The target was Replication factor A protein 3 from Puccinia, possibly a single domain of it: MDVPTPRVSSSLLGQYVGQVVRISGKVISLSPELLIESSDGGQVTVGDSAACGTEITDEFIELVAKVETETRVKALDCSNLGDKYDLKLAQAVVDIIHNPNLRCERAPCF

The starting design was an antibody Fv: VH: QVQLQESGPGLVKPSETLSLTCTVSGFSVDEGYQHWVRQAPGKGLEWLGVIYNLGKTHYNTPFTSRLTISVDTSKNQFSLKLSSVTAADTAVYYCARFFIGQSYHWGQGTLVTVSS VL: EIVLTQSPDFQSVTPKEKVTITCRASQSVSNRLHWYQQKPDQSPKLLIKHADDLLSGIPSRFSGSGSGTDFTLTINSLEAEDAATYYCQQVKSYPKTFGQGTKLEIK

In silico complex, binder last:
């Protein structure tokens, strides 16, 4: 019985410390460590980005990562999303998923 | 403003080492991906290799035994050394900085002639 | 290593006509293909990234299409300044190889 990997933005990281999340963002720098700007505008430091099987080549990426702190994750997998990815739309999806009035993961919506 | 400038000898003797330096301004050389590309006279572009993450490299297959790319962060430079050169290594050498989403910048190129 | 084969090697074209240049990869590169323009004694200039994404400042007469192994650069209504050599480059995997080039001249 596997729980789906939650999609989050940077402001939610503190709630998921020690858990694996899915987070999208804009690449800001590759060194000394990977730094992304999350869909909500917050910056996230990504440790162990060399463990990703994919070279980071695009302006936008999605990470599967273990949360270490409110601002830091450890990368497990990376995907390139292109240079036209819509972060505002991505944030809207995160906001809907985590809306207490619409969220179904604890109980059916009806 | 990002600028890249190649420097080094324009003439190299056969069997010696071709050595070039690319000086970068406007960004730090320890960010992104730093490439070398060459073009023999009248021929096409040939990708040589890349350096990123303060020392990770990939080289094009024919050059894996002869090519070294390195970075000097204190001078904001990256360099190419190609050993055991022949006349076939005569080309215009370009340094370039490729990072999708930030910049695609090329140097102006420098001709290196391999001749006795 | 992924080999890119361009076609044609050379083309002489009348101004205002449509030009099509193709690039075939020896294996799939998904959409990870770039197009460059190079004029004599100049550095290459990126026109199109990721098969179809036209860079800012490049005239809208340039377009790209394709995915996988077959890619096309199209110039609608050719201008005199478009006389150049055009290269495709795959950026999916190392080594980041170039096609052999297509030289375009204006009649």
């Amino acid at each position: 019985m596997d729980v789906p990997t939650p999609r989050v933005s940077s402001s939610l990281l503190g709630q998921y410390v020690g858990q694996v999340v899915r987070i999208s963002g804009k690449v800001i720098s590759l060194s000394p460590e990977l730094l992304i700007e999350s869909s909500d505008g917050g910056q996230v430091t990504v440790g162990d980005s060399a463990a990703c099987g994919t070279e980071i080549t695009d302006e936008f990426i999605e990470l599967v990562a273990k949360v270490e702190t409110e601002t830091r994750v450890k990368a497990l997998d990376c995907s390139n999303l292109g240079d036209k990815y819509d972060l505002k739309l991505a944030q809207a999806v995160v906001d809907i998923i985590h809306n207490p009035n619409l969220r179904c993961e604890r109980a059916p919506c009806f | 403003q990002v600028q890249l400038q190649e420097s080094g000898p324009g003439l190299v003797k056969p069997s010696e080492t071709l050595s070039l330096t690319c000086t970068v301004s406007g960004f730090s050389v320890d960010e992104g991906y730093q490439h070398w590309v060459r073009q023999a006279p009248g021929k096409g572009l040939e990708w040589l290799g890349v350096i990123y993450n303060l020392g990770k490299t990939h080289y094009n297959t024919p050059f894996t035994s002869r090519l070294t790319i390195s970075v000097d962060t204190s001078k904001n430079q990256f360099s190419l050394k190609l050993s055991s050169v022949t006349a076939a290594d005569t080309a215009v050498y370009y340094c370039a900085r490729f990072f999708i989403g930030q910049s695609y910048h090329w140097g102006q190129g420098t001709l290196v002639t391999v001749s006795s | 290593e992924i080999v890119l084969t361009q076609s044609p090697d050379f083309q002489s074209v009348t101004p205002k006509e449509k030009v099509t240049i193709t690039c075939r990869a020896s294996q799939s590169v998904s959409n990870r293909l770039h197009w460059y323009q190079q004029k004599p004694d100049q550095s290459p200039k990126l026109l199109i990234k990721h098969a179809d994404d036209l860079l800012s400042g490049i005239p809208s007469r340039f377009s790209g299409s394709g995915s996988g192994t077959d890619f096309t650069l199209t110039i609608n209504s050719l201008e005199a300044e478009d006389a150049a050599t055009y290269y495709c480059q795959q950026v999916k995997s190392y080594p980041k190889t170039f096609g052999q080039g297509t030289k375009l001249e204006i009649k």

The site combined a target strand and loop spanning Val27 to Ser31, an acidic loop from Glu55 to Glu59, and the charged pair Asp83 and Lys84. At the start, VL Arg32, VL Lys49 and VL Lys96 formed salt bridges with Asp58, Asp83 and Glu55, respectively. Antibody residues are marked VH or VL, unmarked residues belong to the target, and numbering is sequential along each chain. All structures and outcomes were computed predictions, and nothing was measured at the bench.

The first candidate carried VH E31Q, in CDR-H1, where the glutamate only grazed Ser31. It came out ahead in the prediction and was kept. The glutamine lay against Ser29, hydrogen-bonding to it and to the backbone of Leu30 and Ser31. An amide can both donate and accept hydrogen bonds, which probably suited this uncharged stretch better than a carboxylate did.

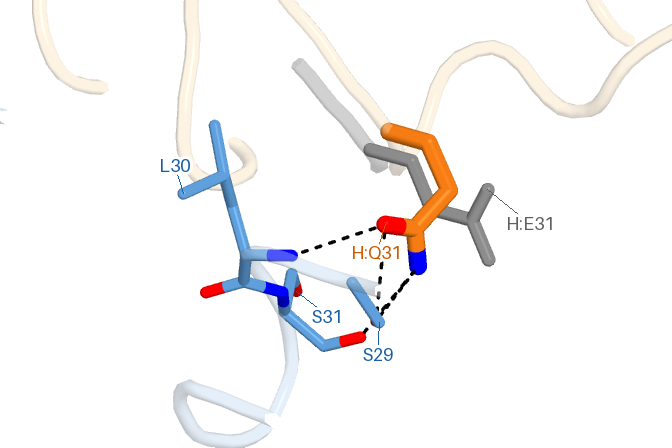
VH E31Q beside Ser29, Leu30 and Ser31, with the old side chain in gray, the new one in orange and target residues in blue. Throughout, dashed lines are the polar contacts of just the one model drawn; the discussion ignores those that don't recur across predictions.

VH G101K changed a CDR-H3 glycine that had only marginal contact with Glu59 and Asp83. Predicted affinity stayed about the same, so the glycine remained. The lysine rested against Glu59 without forming a salt bridge, and the pose shifted, trading some contacts for others.

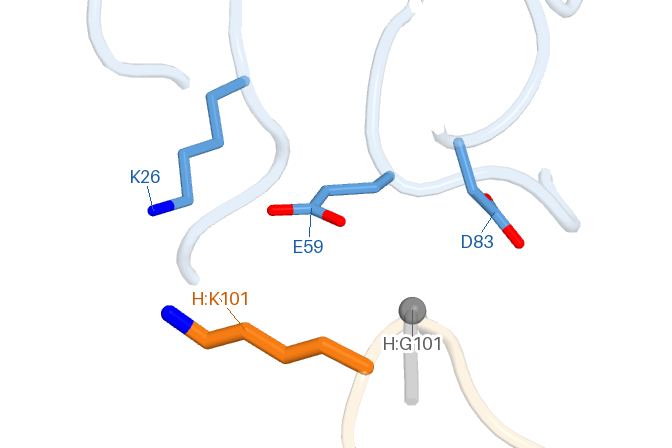
VH G101K with Lys26, Glu59 and Asp83.

Next came VH Y33N, replacing a tyrosine that leaned on Leu30 and hydrogen-bonded to the Ile56 backbone. This swap was expected to enhance affinity and was carried forward. The asparagine preserved the backbone bond and added one to Glu55, while VH Tyr52 settled against Glu55 and VH Asp30 engaged Ser31. The benefit may have depended partly on those neighbours.

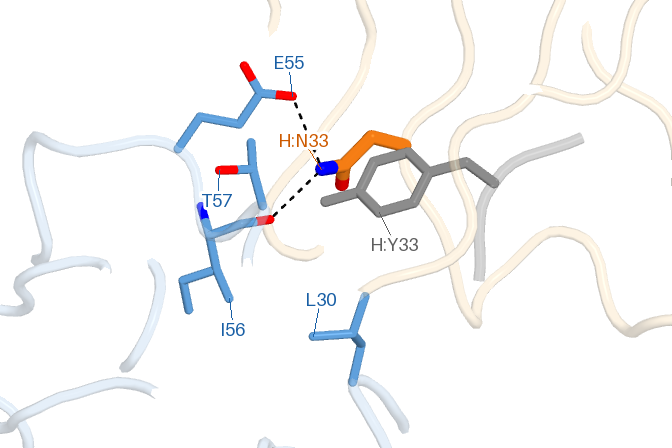
VH Y33N among Leu30, Glu55, Ile56 and Thr57.

VH I100P altered the CDR-H3 residue nestled among Val27, Leu30, Ile56, Thr57 and Asp58. The prediction put it ahead, making it the best design so far. Proline touched the same residues, and the adjacent VH Phe99 now reached Val27 and Ile28. Its ring restricts the backbone and may have favored a loop shape that fitted this surface.

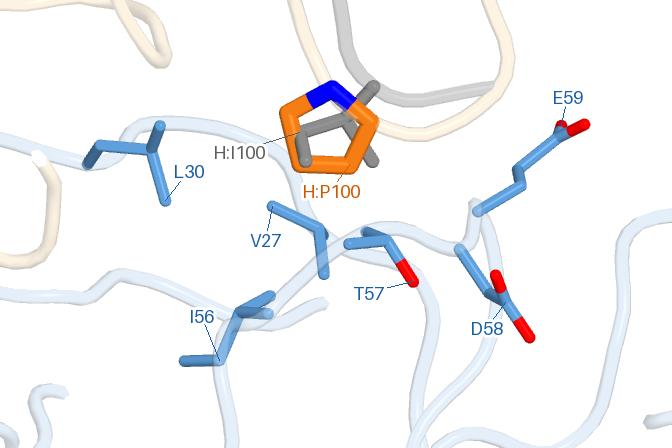
VH I100P with Val27, Leu30 and the loop from Ile56 to Glu59.

The following candidate combined VH Y52G + VH P100I + VL Y94K. Both tyrosines met Glu55, the VH one through packing and the VL one through a hydrogen bond, while the proline sat between Leu30 and the acidic loop. It came out far behind in the prediction and was dropped. The model could not place the antibody reliably, so there were no new contacts to interpret, and no single swap could be blamed.

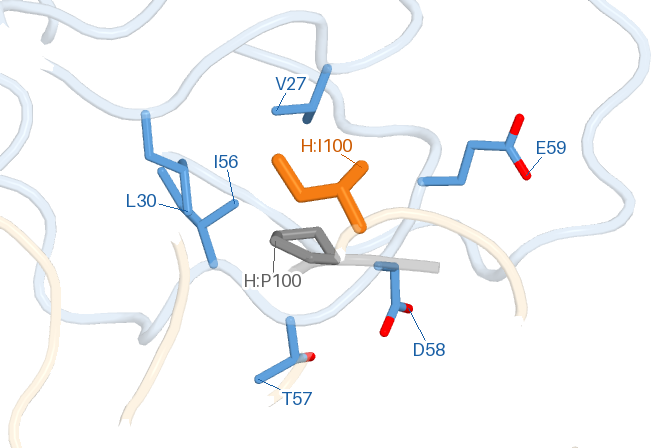
VH P100I, one swap of this combination, with Val27, Leu30 and Ile56 to Glu59.

VH Y52T, on its own, removed the CDR-H2 ring that lay against Glu55. The prediction was essentially unchanged, and the tyrosine stayed. Threonine scarcely reached Glu55, and hydrogen bonds from VH Gln31 to Ser31 and from VH Asn33 to Ile56 disappeared. The ring therefore seemed dispensable, though the contacts did not show why the losses were tolerated.

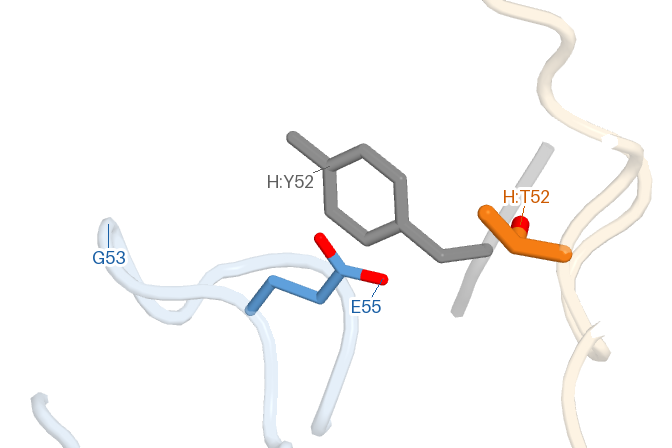
VH Y52T near Gly53 and Glu55.

VH N53Y enlarged a residue that only brushed Ser49, Ala50, Cys52, Thr54 and Ile56. It was expected to reduce affinity and was set aside. The tyrosine did pack against Leu30 and Ile56 and bond to the Ile56 backbone, but VH Gln31 and VH Asn33 both lost contacts. The ring may have gained its place at the expense of CDR-H1.

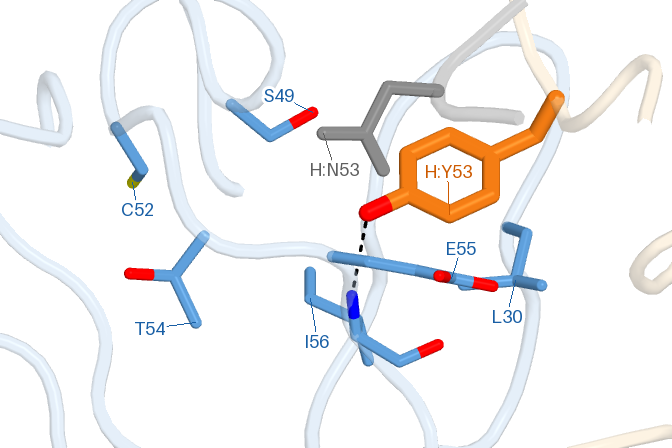
VH N53Y with Leu30, Ser49, Cys52 and Thr54 to Ile56.

VH P100K replaced the proline that contacted Val27, Leu30 and Ile56 through Asp58. The two designs ran about level in the prediction, and proline was retained. Lysine gave up Leu30, Ile56 and Thr57, but formed a salt bridge with Glu59 and a hydrogen bond to the Val27 backbone. These polar gains plausibly offset the lost packing.

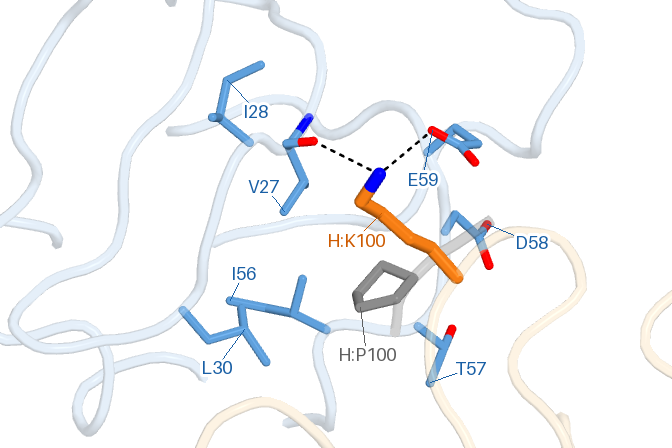
VH P100K with Val27, Ile28, Leu30 and Ile56 to Glu59.

Another candidate joined VH Q31E + VH K56E + VL K92L. VH Gln31 had bonded along Ser29 to Ser31, VH Lys56 had bonded to the backbone of Ala50 and Cys52, and VL Lys92 had no lasting contact. The combination fell behind in the prediction and was not kept. VH Glu31 held Ser29 and Leu30 but lost Ser31, and neither other new residue engaged the target. Lost hydrogen-bond donors and extra negative charge near an acidic site were both plausible causes.

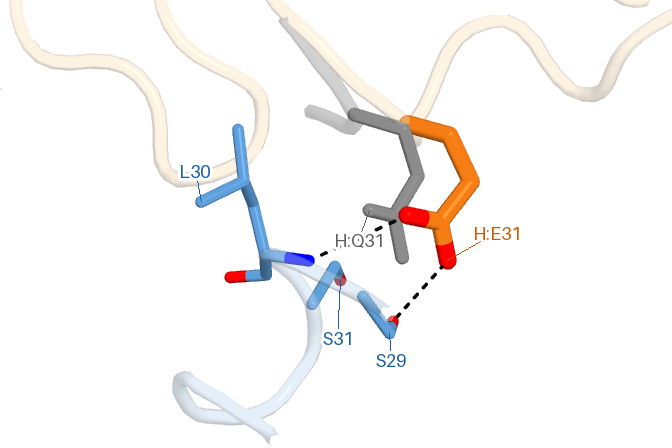
VH Q31E beside Ser29, Leu30 and Ser31.

VH D30S shortened an aspartate that touched Ser31 and hydrogen-bonded to it. Expected affinity hardly moved, leaving the best design so far in place. Serine made a hydrogen bond to the same partner, suggesting that the charge mattered little.

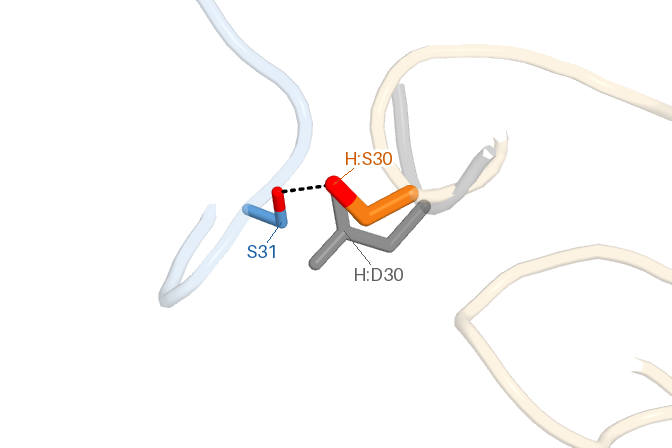
VH D30S next to Ser31.

In VH V50N + VH K56L + VL K49Y, the valine had skimmed Glu55, the VH lysine had bonded to the Ala50 and Cys52 backbone, and the VL framework lysine had paired with Asp83. Together the swaps were expected to reduce affinity sharply, and they were discarded. The asparagine still only skimmed Glu55, the leucine found no stable partner, and the tyrosine hardly met Asp83. Losing the salt bridge was a likely contributor, but it was not tested alone.

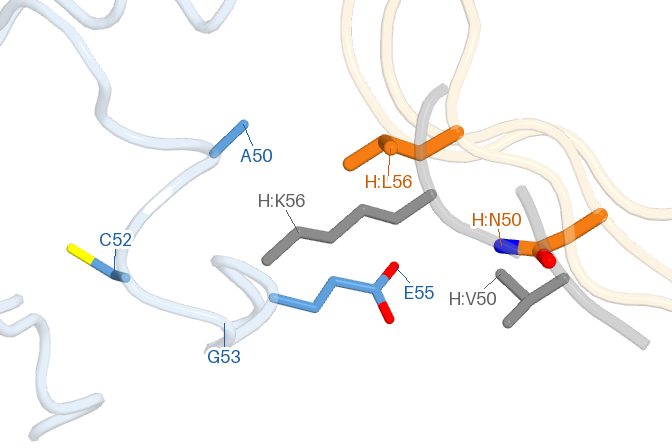
VH K56L and VH V50N with Ala50, Cys52, Gly53 and Glu55.

VH D30S + VH N33Y + VH Y52T revisited the aspartate at Ser31, the asparagine bonded to Glu55 and Ile56, and the tyrosine against Glu55. This candidate came out ahead in the prediction, and all three swaps were adopted. The restored VH Tyr33 covered Leu30 and Glu55 and kept the Ile56 backbone bond. The serine and threonine made little contact, while VH Asn53 gained a bond to the Leu30 backbone. Since asparagine had earlier been favored at VH 33, and the other swaps had been neutral alone, the positions appeared coupled. Perhaps a smaller VH 52 left room for the ring at VH 33.

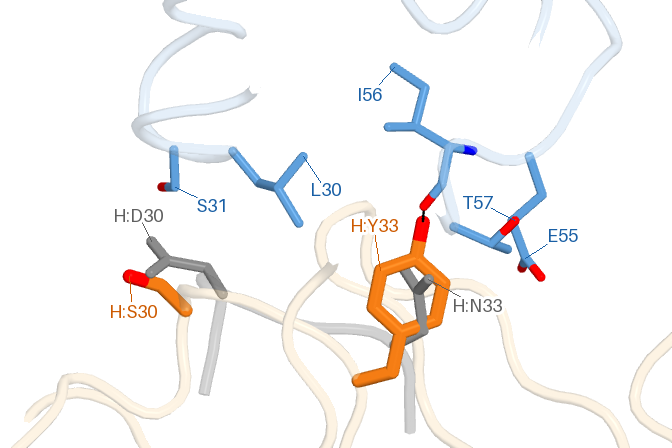
VH N33Y and VH D30S with Leu30, Ser31 and Glu55 to Thr57.

VH S30D + VH L54T + VH P100I changed a serine at the edge of Ser31, a leucine resting on Ala50 in a target helix, and the proline against Leu30 and Ile56 through Asp58. The prediction placed it far behind, so none was retained. Aspartate engaged Ser31 and isoleucine added Val27 and Glu59, but threonine let go of Ala50. VH Gln31, VH Tyr33 and VH Phe98 also lost packing, hinting at a wider disturbance.

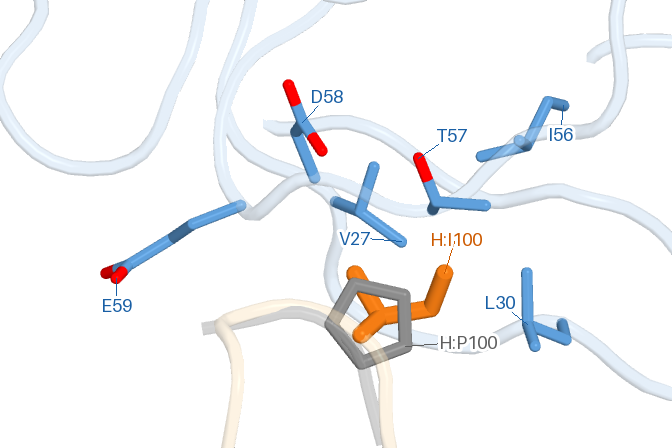
The VH P100I swap from this candidate, with Val27, Leu30 and Ile56 to Glu59.

VH P100I was then made alone, removing the same proline from Leu30 and the acidic loop. It was expected to reduce affinity greatly, and proline stayed. Isoleucine again reached further, yet VH Gln31 lost its packing with Ser29, VH Tyr33 with Leu30, and VH Phe99 with Val27. Its branched side chain probably unsettled its neighbours without lysine's polar compensation. This swap alone could have accounted for the preceding result.

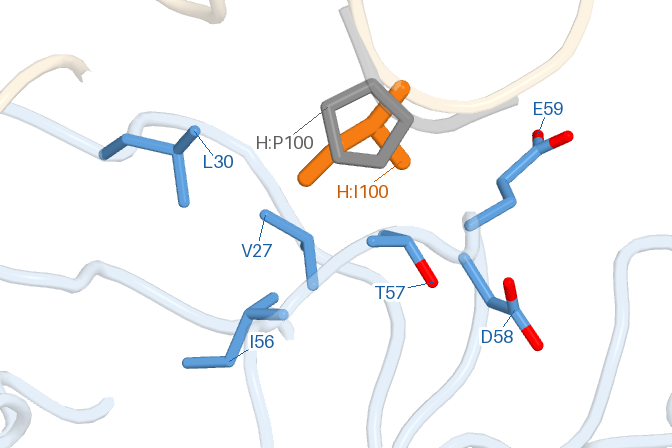
VH P100I alone, with Val27, Leu30 and Ile56 to Glu59.

VH Q102K changed a CDR-H3 glutamine with no persistent target contact. It made no appreciable difference to the prediction and was not taken up. The lysine also found no partner, presumably lying too far from the acidic residues to help.

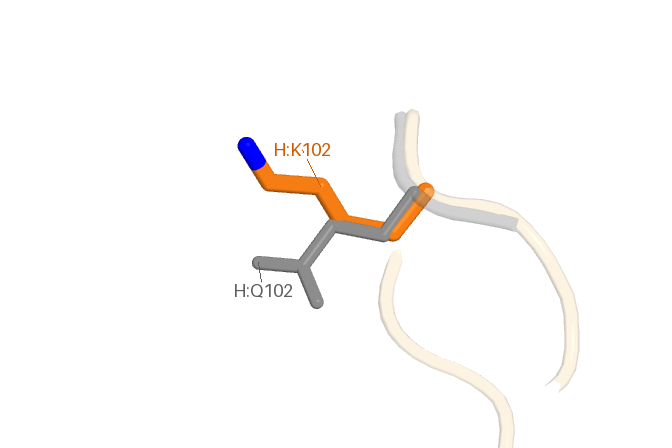
VH Q102K, with no target residue close enough to be drawn.

The best design overall carried VH D30S + VH E31Q + VH Y52T + VH I100P and came out far ahead of the start in the prediction: VH: QVQLQESGPGLVKPSETLSLTCTVSGFSVSQGYQHWVRQAPGKGLEWLGVITNLGKTHYNTPFTSRLTISVDTSKNQFSLKLSSVTAADTAVYYCARFFPGQSYHWGQGTLVTVSS VL: EIVLTQSPDFQSVTPKEKVTITCRASQSVSNRLHWYQQKPDQSPKLLIKHADDLLSGIPSRFSGSGSGTDFTLTINSLEAEDAATYYCQQVKSYPKTFGQGTKLEIK

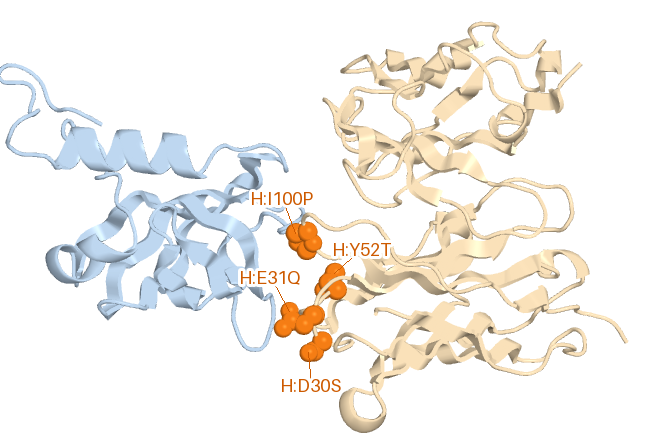
The final complex, with the target in pale blue, the antibody in pale orange and side chains that differ from the start as orange spheres.

The predictions favored an amide at VH 31 to hydrogen-bond along Ser29 to Ser31, and proline at VH 100 against Leu30 and the acidic loop, supported by VH Phe98 on Thr57 and VH Phe99 on the strand. Lysine was a comparable alternative at VH 100 in the one background tested. Tyrosine at VH 33, spanning Leu30 and Glu55, was favored alongside small residues at VH 30 and VH 52. Around this core, the confidently modelled final interface paired VL Arg32 with Asp58, VL Lys49 with Asp83, VL Asp52 with Lys84 and VL Tyr94 with Glu55. The predictions argued against isoleucine at VH 100, glutamate at VH 31 and tyrosine at VH 53, and less directly against removing VL Lys49, VL Tyr94 or VH Lys56, which were changed only in combinations. Extra contacts at one position were a poor guide when its neighbours lost theirs.